User: The target is alkaline phosphatase synthesis transcriptional regulatory protein PhoP, from Syntrophus.

Target sequence: MTQTGKLILVVDDDPNLRLLLAINLEKAGFKTLEASNGVKALQLLQDHKQDPVPDLIVTDAVMPLLDGYGLIREVRSEPAFSRIPLILLTGNDGGQPVENAIRPDSYQKKPFIFSDLLAKVENLLARV

Starting nanobody: QVQLVESGGSLVQPGGSLRLSCAASGRTLSSYSIGWFRQAPGKEREFVAAIAISIDLTNYADSAKGRFTLSRDNTKNTVYLQMNSLKPDDTAVYYCAARSRKFVPPDSERWDYWGQGTQVTVSS

Backbone model:
Amino acid sequence: MTQTGKLILVVDDDPNLRLLLAINLEKAGFKTLEASNGVKALQLLQDHKQDPVPDLIVTDAVMPLLDGYGLIREVRSEPAFSRIPLILLTGNDGGQPVENAIRPDSYQKKPFIFSDLLAKVENLLARV
Amino acid sequence: QVQLVESGGSLVQPGGSLRLSCAASGRTLSSYSIGWFRQAPGKEREFVAAIAISIDLTNYADSAKGRFTLSRDNTKNTVYLQMNSLKPDDTAVYYCAARSRKFVPPDSERWDYWGQGTQVTVSS
């Protein structure tokens, strides 16, 4: 089965990077949703009629209001969302040691080229 | 354990306004999400509105949008539901509920702590 048509939520407070990621993911055959922070990401997840459940979430680590680790905690704690693969974008050397409740499925260190992120997305979506 | 007490329910005319209070004891409300539900006679309990206090994430049922507003007073450990433009269909017992997560789902079974309810009656 192709991964085409899978829905990816992109969460990042940098509007330029957020748009660039969404455009490149759509060129790769994915559908995207965008959120500018963790609170807006939670709002999208709650409104399942207007914002279908994503197949994967890419989130920045540092964001206003609710950061990437806070978002992971809330996603993991909800049965409807707890299995969604999460990629955390970090400016550090691959993230901090964290408890399971806030651990992403993969880290992507900034700066990065899109093909590296795409490979992680495809790998996590292929795990069935 | 947090204990919740609703107050402010009353008889009002259609088009009127009413403010409900949800006061907490035992624990501060700032560590909880607070939701309002209502139940009319013979009907299932229905979601009205909720707020995750620490992040101001809100969720309003379609029937509440534009007419009802959540607010809070941290010094009184209280959440308010301001209800404007009341209709006879708003007649119900209103319940306050709490949970410790930041999602504010409309499903009543996702809420852990409940008050005893306050009656709101809208009739001419």

All structures and outcomes here are a model's predictions, plausible but untested by experiment.

With each chain numbered sequentially, what happens on mutating the binder's Arg101 to Lys and Arg110 to Trp?

Model: Predicted binding is reduced. These CDR3 arginines form salt bridges with the target's Glu74 and Glu78, respectively, and the mutant cannot be placed reliably. Lysine keeps its charge while tryptophan has none, so losing the Glu78 pairing may contribute.

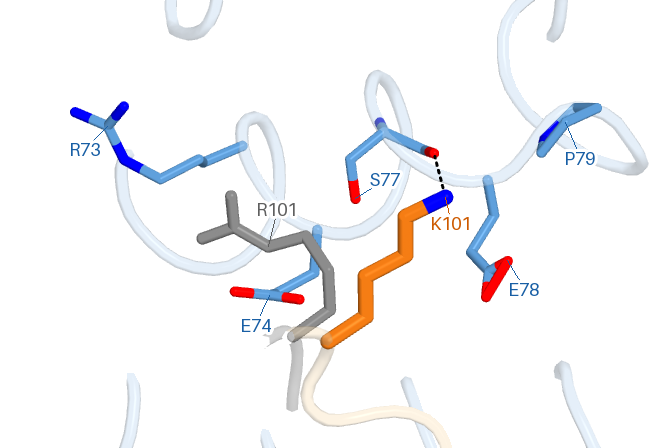
Arg101 to Lys, with the old side chain gray, the new one orange, and target residues including Arg73 and Glu74 blue. Dashes in these pictures mark polar contacts in a single prediction; only those that persist from model to model count as bonds in the text.

User: What about Asn59 to Arg and Val104 to Leu?

Model: Predicted affinity is higher, and this mutant becomes the template. In CDR2, Asn59 only grazes the target's Gln46, whereas the longer arginine rests against it. In CDR3, Leu104 keeps valine's backbone hydrogen bond to Gln46. Either mutation could supply the gain.

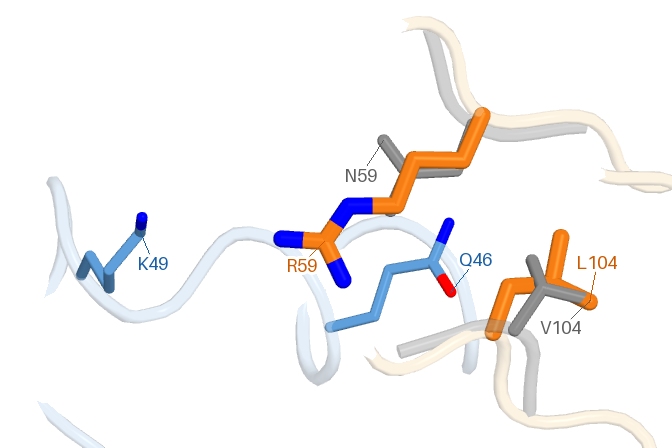
Asn59 to Arg and Val104 to Leu, with target Gln46 and Lys49.

User: And Phe103 to Tyr, Leu104 to Gly and Arg110 to Thr?

Model: These are expected to hurt greatly. In the template, Phe103 nestles among the target's Leu42, Leu45, Gln46, Glu74, Glu78 and Phe81. No dependable complex emerges for the mutant. Plausibly, the hydroxyl suits this partly hydrophobic pocket poorly, glycine loosens the loop, and threonine forfeits the Glu78 salt bridge.

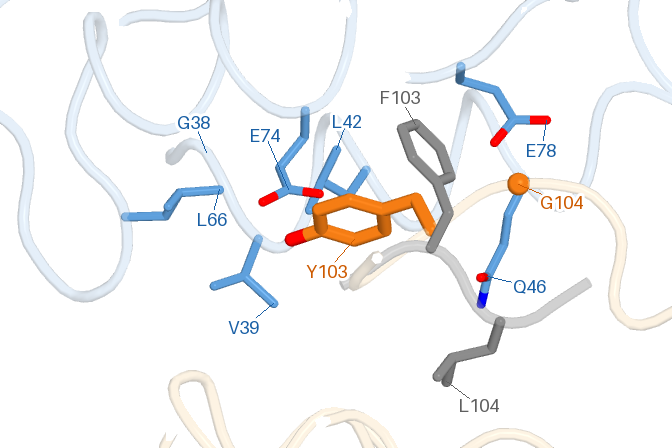
Phe103 to Tyr and Leu104 to Gly, overlaid on the template's pose, with target Leu42, Gln46 and Glu74.

User: How do Ile55 to Thr, Leu57 to Tyr and Arg101 to Val fare?

Model: Predicted binding is sharply reduced. In CDR2, Ile55 touches the target's Val39, and Leu57 covers Val39, Leu42 and Gln43. Polar threonine and bulky tyrosine may fit this largely greasy patch badly, while valine cannot pair with Glu74. The mutant's own contacts are uncertain.

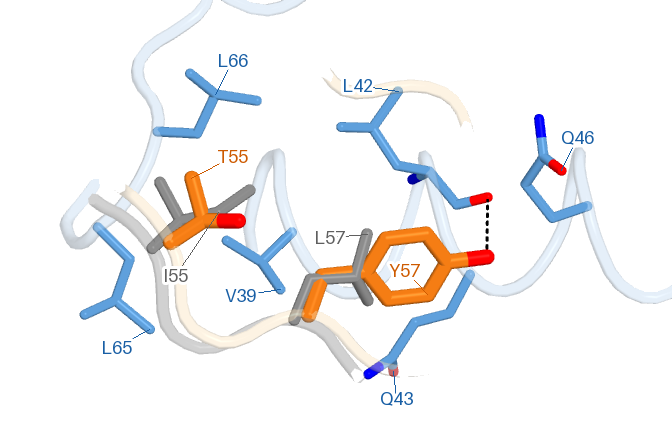
Leu57 to Tyr and Ile55 to Thr, with target Val39, Leu42 and Gln43.

User: What of Arg59 to Ser, Arg101 to Gln and Lys102 to Glu?

Model: This mutant is far inferior by the score, with no clear placement. The binder's Arg101 and Lys102 both form salt bridges with the target's Glu74. A glutamate here probably repels that acid, and serine may be too short to reach Gln46.

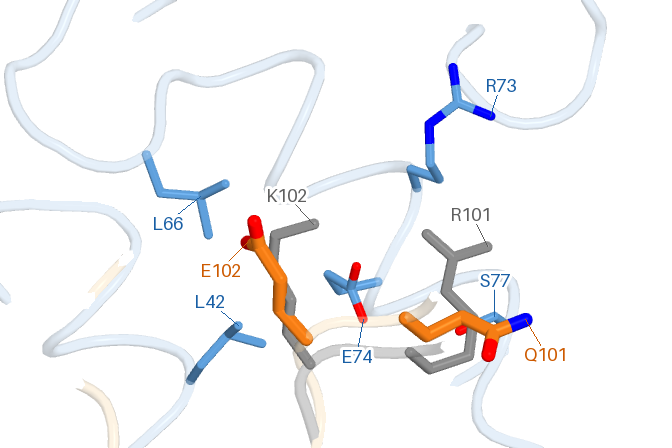
Lys102 to Glu and Arg101 to Gln, with target Arg73 and Glu74.

User: Suppose Arg59 to Ser comes with Lys102 to Tyr and Phe103 to Thr?

Model: Predicted affinity is much lower, and the binding geometry is unresolved. Small, polar threonine probably cannot fill the space Phe103 occupies by the target's Leu42, Leu45 and Phe81, though the other mutations may share the blame.

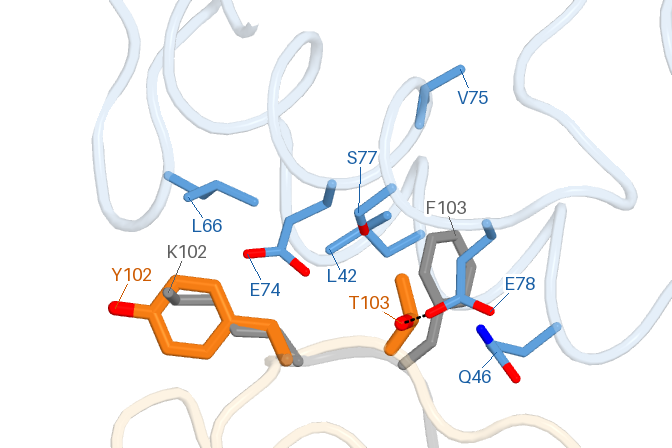
Phe103 to Thr and Lys102 to Tyr, with target Leu42, Leu66 and Glu74.

User: What do Ile55 to Val, Asp56 to Gly and Glu109 to Ser do?

Model: They are expected to help, and all enter the template. Val55 keeps the contact with the target's Val39, and the binder's Lys102 now reaches Leu42. Positions 56 and 109 make no lasting contact before or after. Removing their negative charges might ease the approach to the target's glutamates.

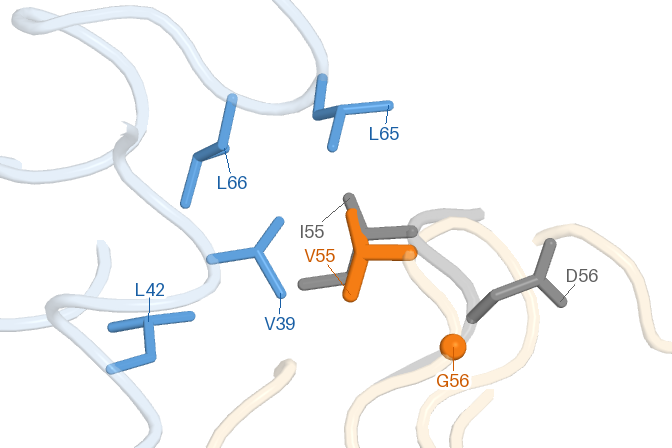
Ile55 to Val and Asp56 to Gly, with target Val39 and Leu42.

User: And Thr58 to Met, Arg59 to Asn and Phe103 to Tyr?

Model: The mutant is inferior by the score. Positions 58 and 59 still engage the target's Gln46. Tyr103 gains a backbone hydrogen bond to Glu74 but leaves Leu42, while the binder's Lys102 loses both Leu42 and its Glu74 salt bridge. The added hydroxyl may be shifting the loop.

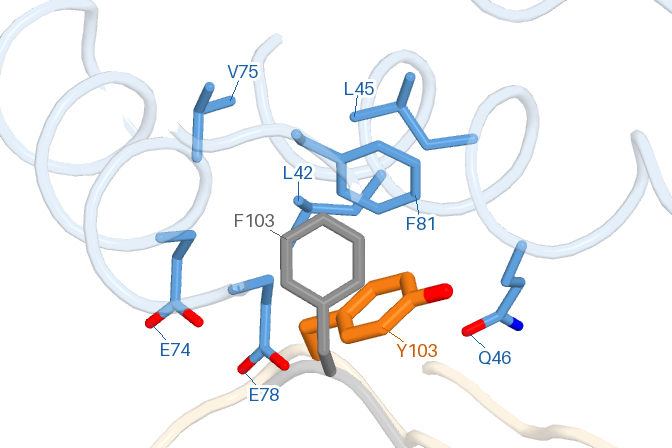
Phe103 to Tyr, with target Leu42, Leu45, Glu74 and Phe81.

User: How about Leu57 to Thr and Arg101 to Tyr?

Model: Predicted binding is greatly reduced. Thr57 keeps the target's Gln43 but loses Leu42. Tyr101 lies against Arg73, Glu74 and Ser77 without arginine's salt bridge. New hydrogen bonds from the binder's Phe103 and Arg110 apparently cannot offset these losses.

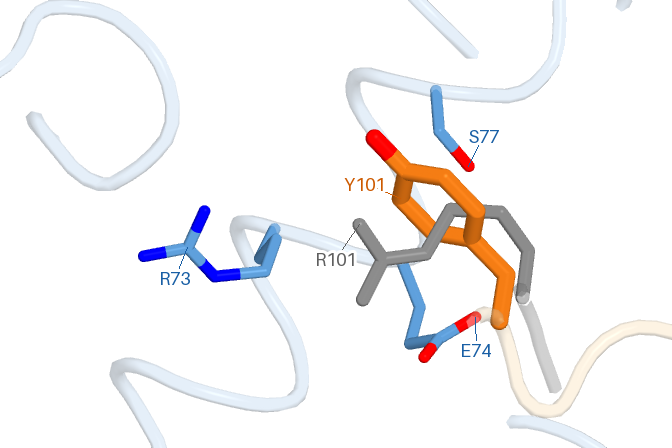
Arg101 to Tyr, with target Arg73, Glu74 and Ser77.

User: What follows from Val55 to Gly, Thr58 to Met and Arg110 to Gly?

Model: Much lower predicted affinity, without a trustworthy complex. The glycines remove the side chains that meet the target's Val39 and Glu78. They are the likelier culprits, since Met58 preserves the backbone bond to Gln46 in an earlier mutant.

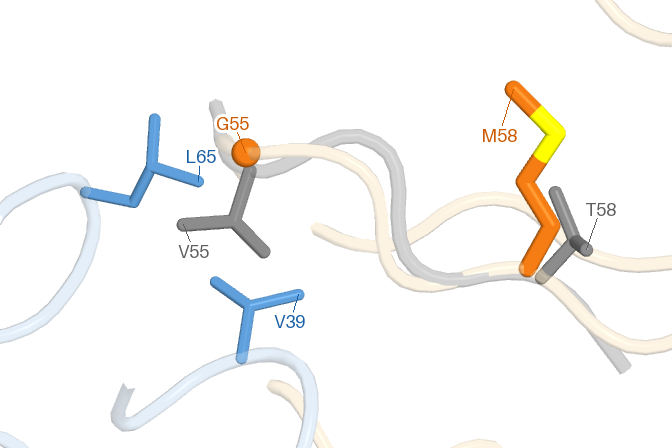
Thr58 to Met and Val55 to Gly, with target Val39 and Leu65.

User: And Leu57 to Pro, Arg101 to Lys and Leu104 to Met?

Model: The combination is expected to hurt badly, and its contacts cannot be assigned. Proline may distort CDR2 and give up leucine's hold on the target's Leu42 and Gln43. The other mutations, beside Glu74 and Gln46, are chemically milder but could also matter.

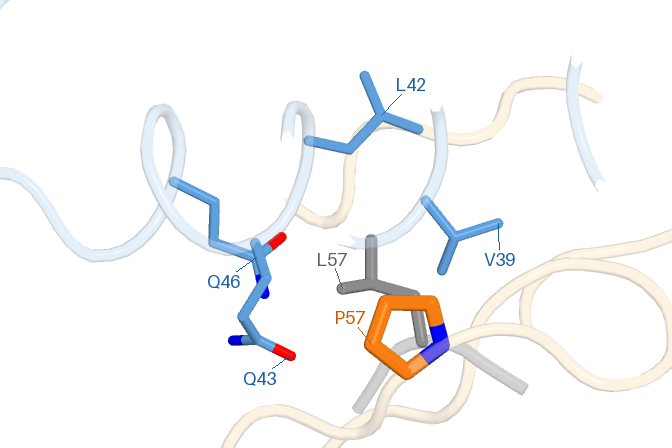
Leu57 to Pro, overlaid on the template's pose, with target Leu42 and Gln43.

User: What about Leu57 to Val, Phe103 to Tyr and Arg110 to Lys?

Model: By the score, this is far inferior, with no settled arrangement on the target. Each swap is conservative, but together they alter two residues touching the target's Leu42 and the partner of Glu78. Exact shape and reach seem to matter.

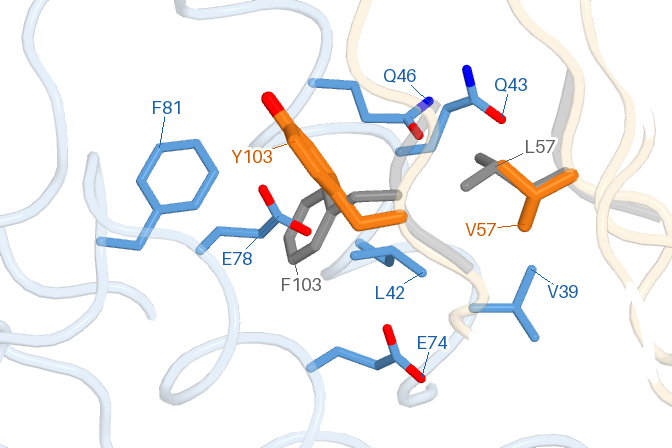
Phe103 to Tyr and Leu57 to Val, with target Leu42, Gln43 and Phe81.

User: How do Thr58 to Ser and Leu104 to Asp compare?

Model: Predicted affinity is far lower. Both original residues hydrogen-bond to the target's Gln46 through their backbones, and Leu104 also leans on it. The mutant has no reliable fit, perhaps because aspartate is costly to bury or the new side chains unsettle those backbones.

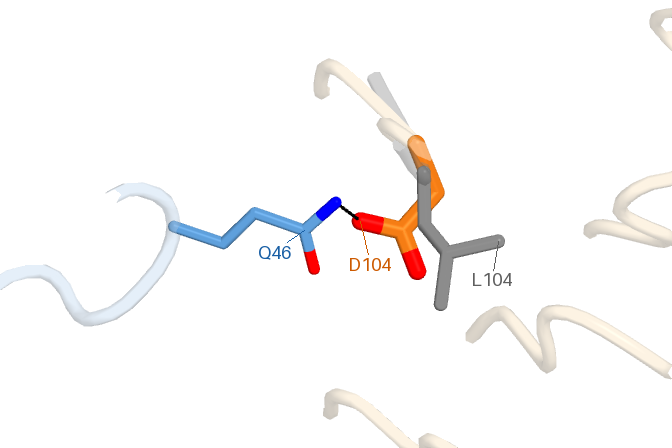
Leu104 to Asp, with target Gln46.

User: And Arg101 to His, Lys102 to Leu and Phe103 to Leu?

Model: Predicted binding is essentially unchanged, so the template stays. Both salt bridges to the target's Glu74 vanish, but His101 hydrogen-bonds to it and avoids arginine's like-charge encounter with Arg73. Leu102 retains lysine's packing. Leu103 loses Leu45 and Gln46 but adds a backbone bond to Glu74. Those salt bridges thus appear replaceable.

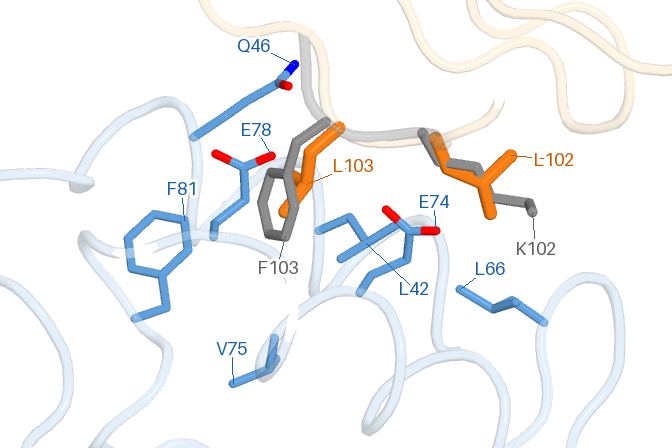
Phe103 to Leu and Lys102 to Leu, with target Leu42, Leu66 and Glu74.

User: What of Arg99 to Lys, Arg101 to His and Lys102 to Phe?

Model: Predicted binding is improved, making this the template. His101 sits against the target's Arg73, Glu74 and Ser77 and hydrogen-bonds to Glu74. Phe102 keeps Leu42 and the backbone bond to Glu74, giving up Leu66 and the salt bridge. The binder's Leu57 gains Val39, while position 99 has no stable contact either way. Less repulsion from Arg73, with Phe103 retained, may explain the gain.

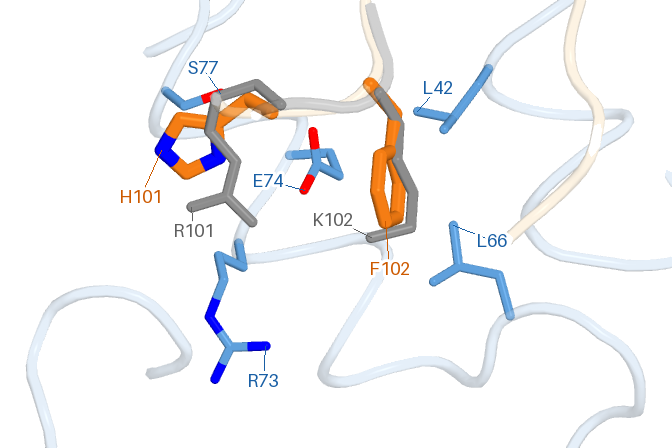
Lys102 to Phe and Arg101 to His, with target Leu42, Arg73 and Glu74.

User: And Leu57 to Val, Phe102 to Ile and Leu104 to Ile?

Model: They are expected to hurt severely. Leu57 spans the target's Val39, Leu42, Gln43 and Gln46, but the shorter valine misses Leu42 and only brushes the rest. Both isoleucines keep their backbone bonds, which points toward position 57, although the binder's His101 also loses contact with Arg73.

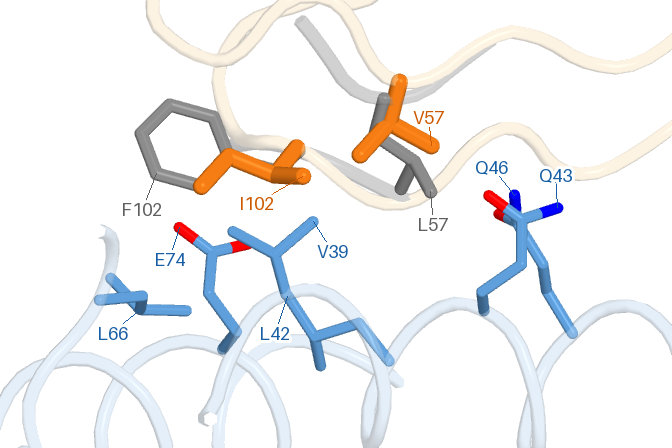
Phe102 to Ile and Leu57 to Val, with target Val39, Leu42 and Glu74.

User: Which design is best overall, and what does this target want?

Model: The best carries Ile55 to Val, Asp56 to Gly, Asn59 to Arg, Arg99 to Lys, Arg101 to His, Lys102 to Phe, Val104 to Leu and Glu109 to Ser. Its predicted affinity is far higher than the starting nanobody's, and its interface is modelled with confidence.

Its sequence: QVQLVESGGSLVQPGGSLRLSCAASGRTLSSYSIGWFRQAPGKEREFVAAIAISVGLTRYADSAKGRFTLSRDNTKNTVYLQMNSLKPDDTAVYYCAAKSHFFLPPDSSRWDYWGQGTQVTVSS

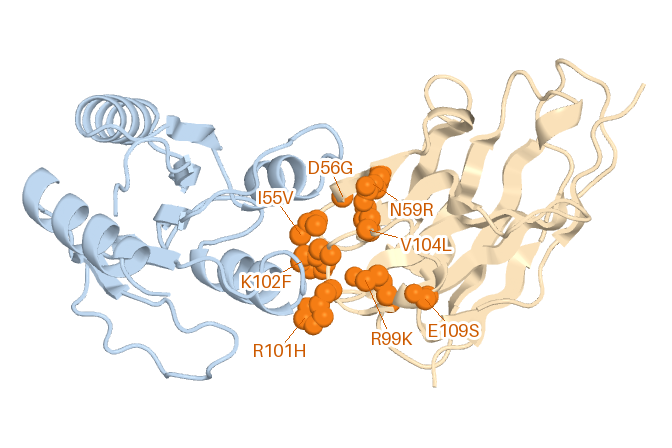
The whole complex, with the target pale blue, the binder pale orange, and side chains that differ from the start as orange spheres.

The predictions favor aliphatic CDR2 residues over the target's Val39 and Leu42: valine or isoleucine at binder position 55, and leucine at 57. The target's Gln46 takes backbone hydrogen bonds from the binder's Thr58 and Leu104.

In CDR3, they favor Phe103 in the pocket lined by the target's Leu42, Leu45 and Phe81, and Arg110 opposite Glu78. Position 101 suits histidine, which can bond to Glu74 without a full positive charge beside Arg73, and position 102 accepts a large hydrophobic side chain.

They disfavor shortening Leu57, making 103 polar, replacing Arg110, and placing acids at 102 or 104 or glycine at 55 or 104. Because every mutant combines mutations, each single-position preference remains an inference.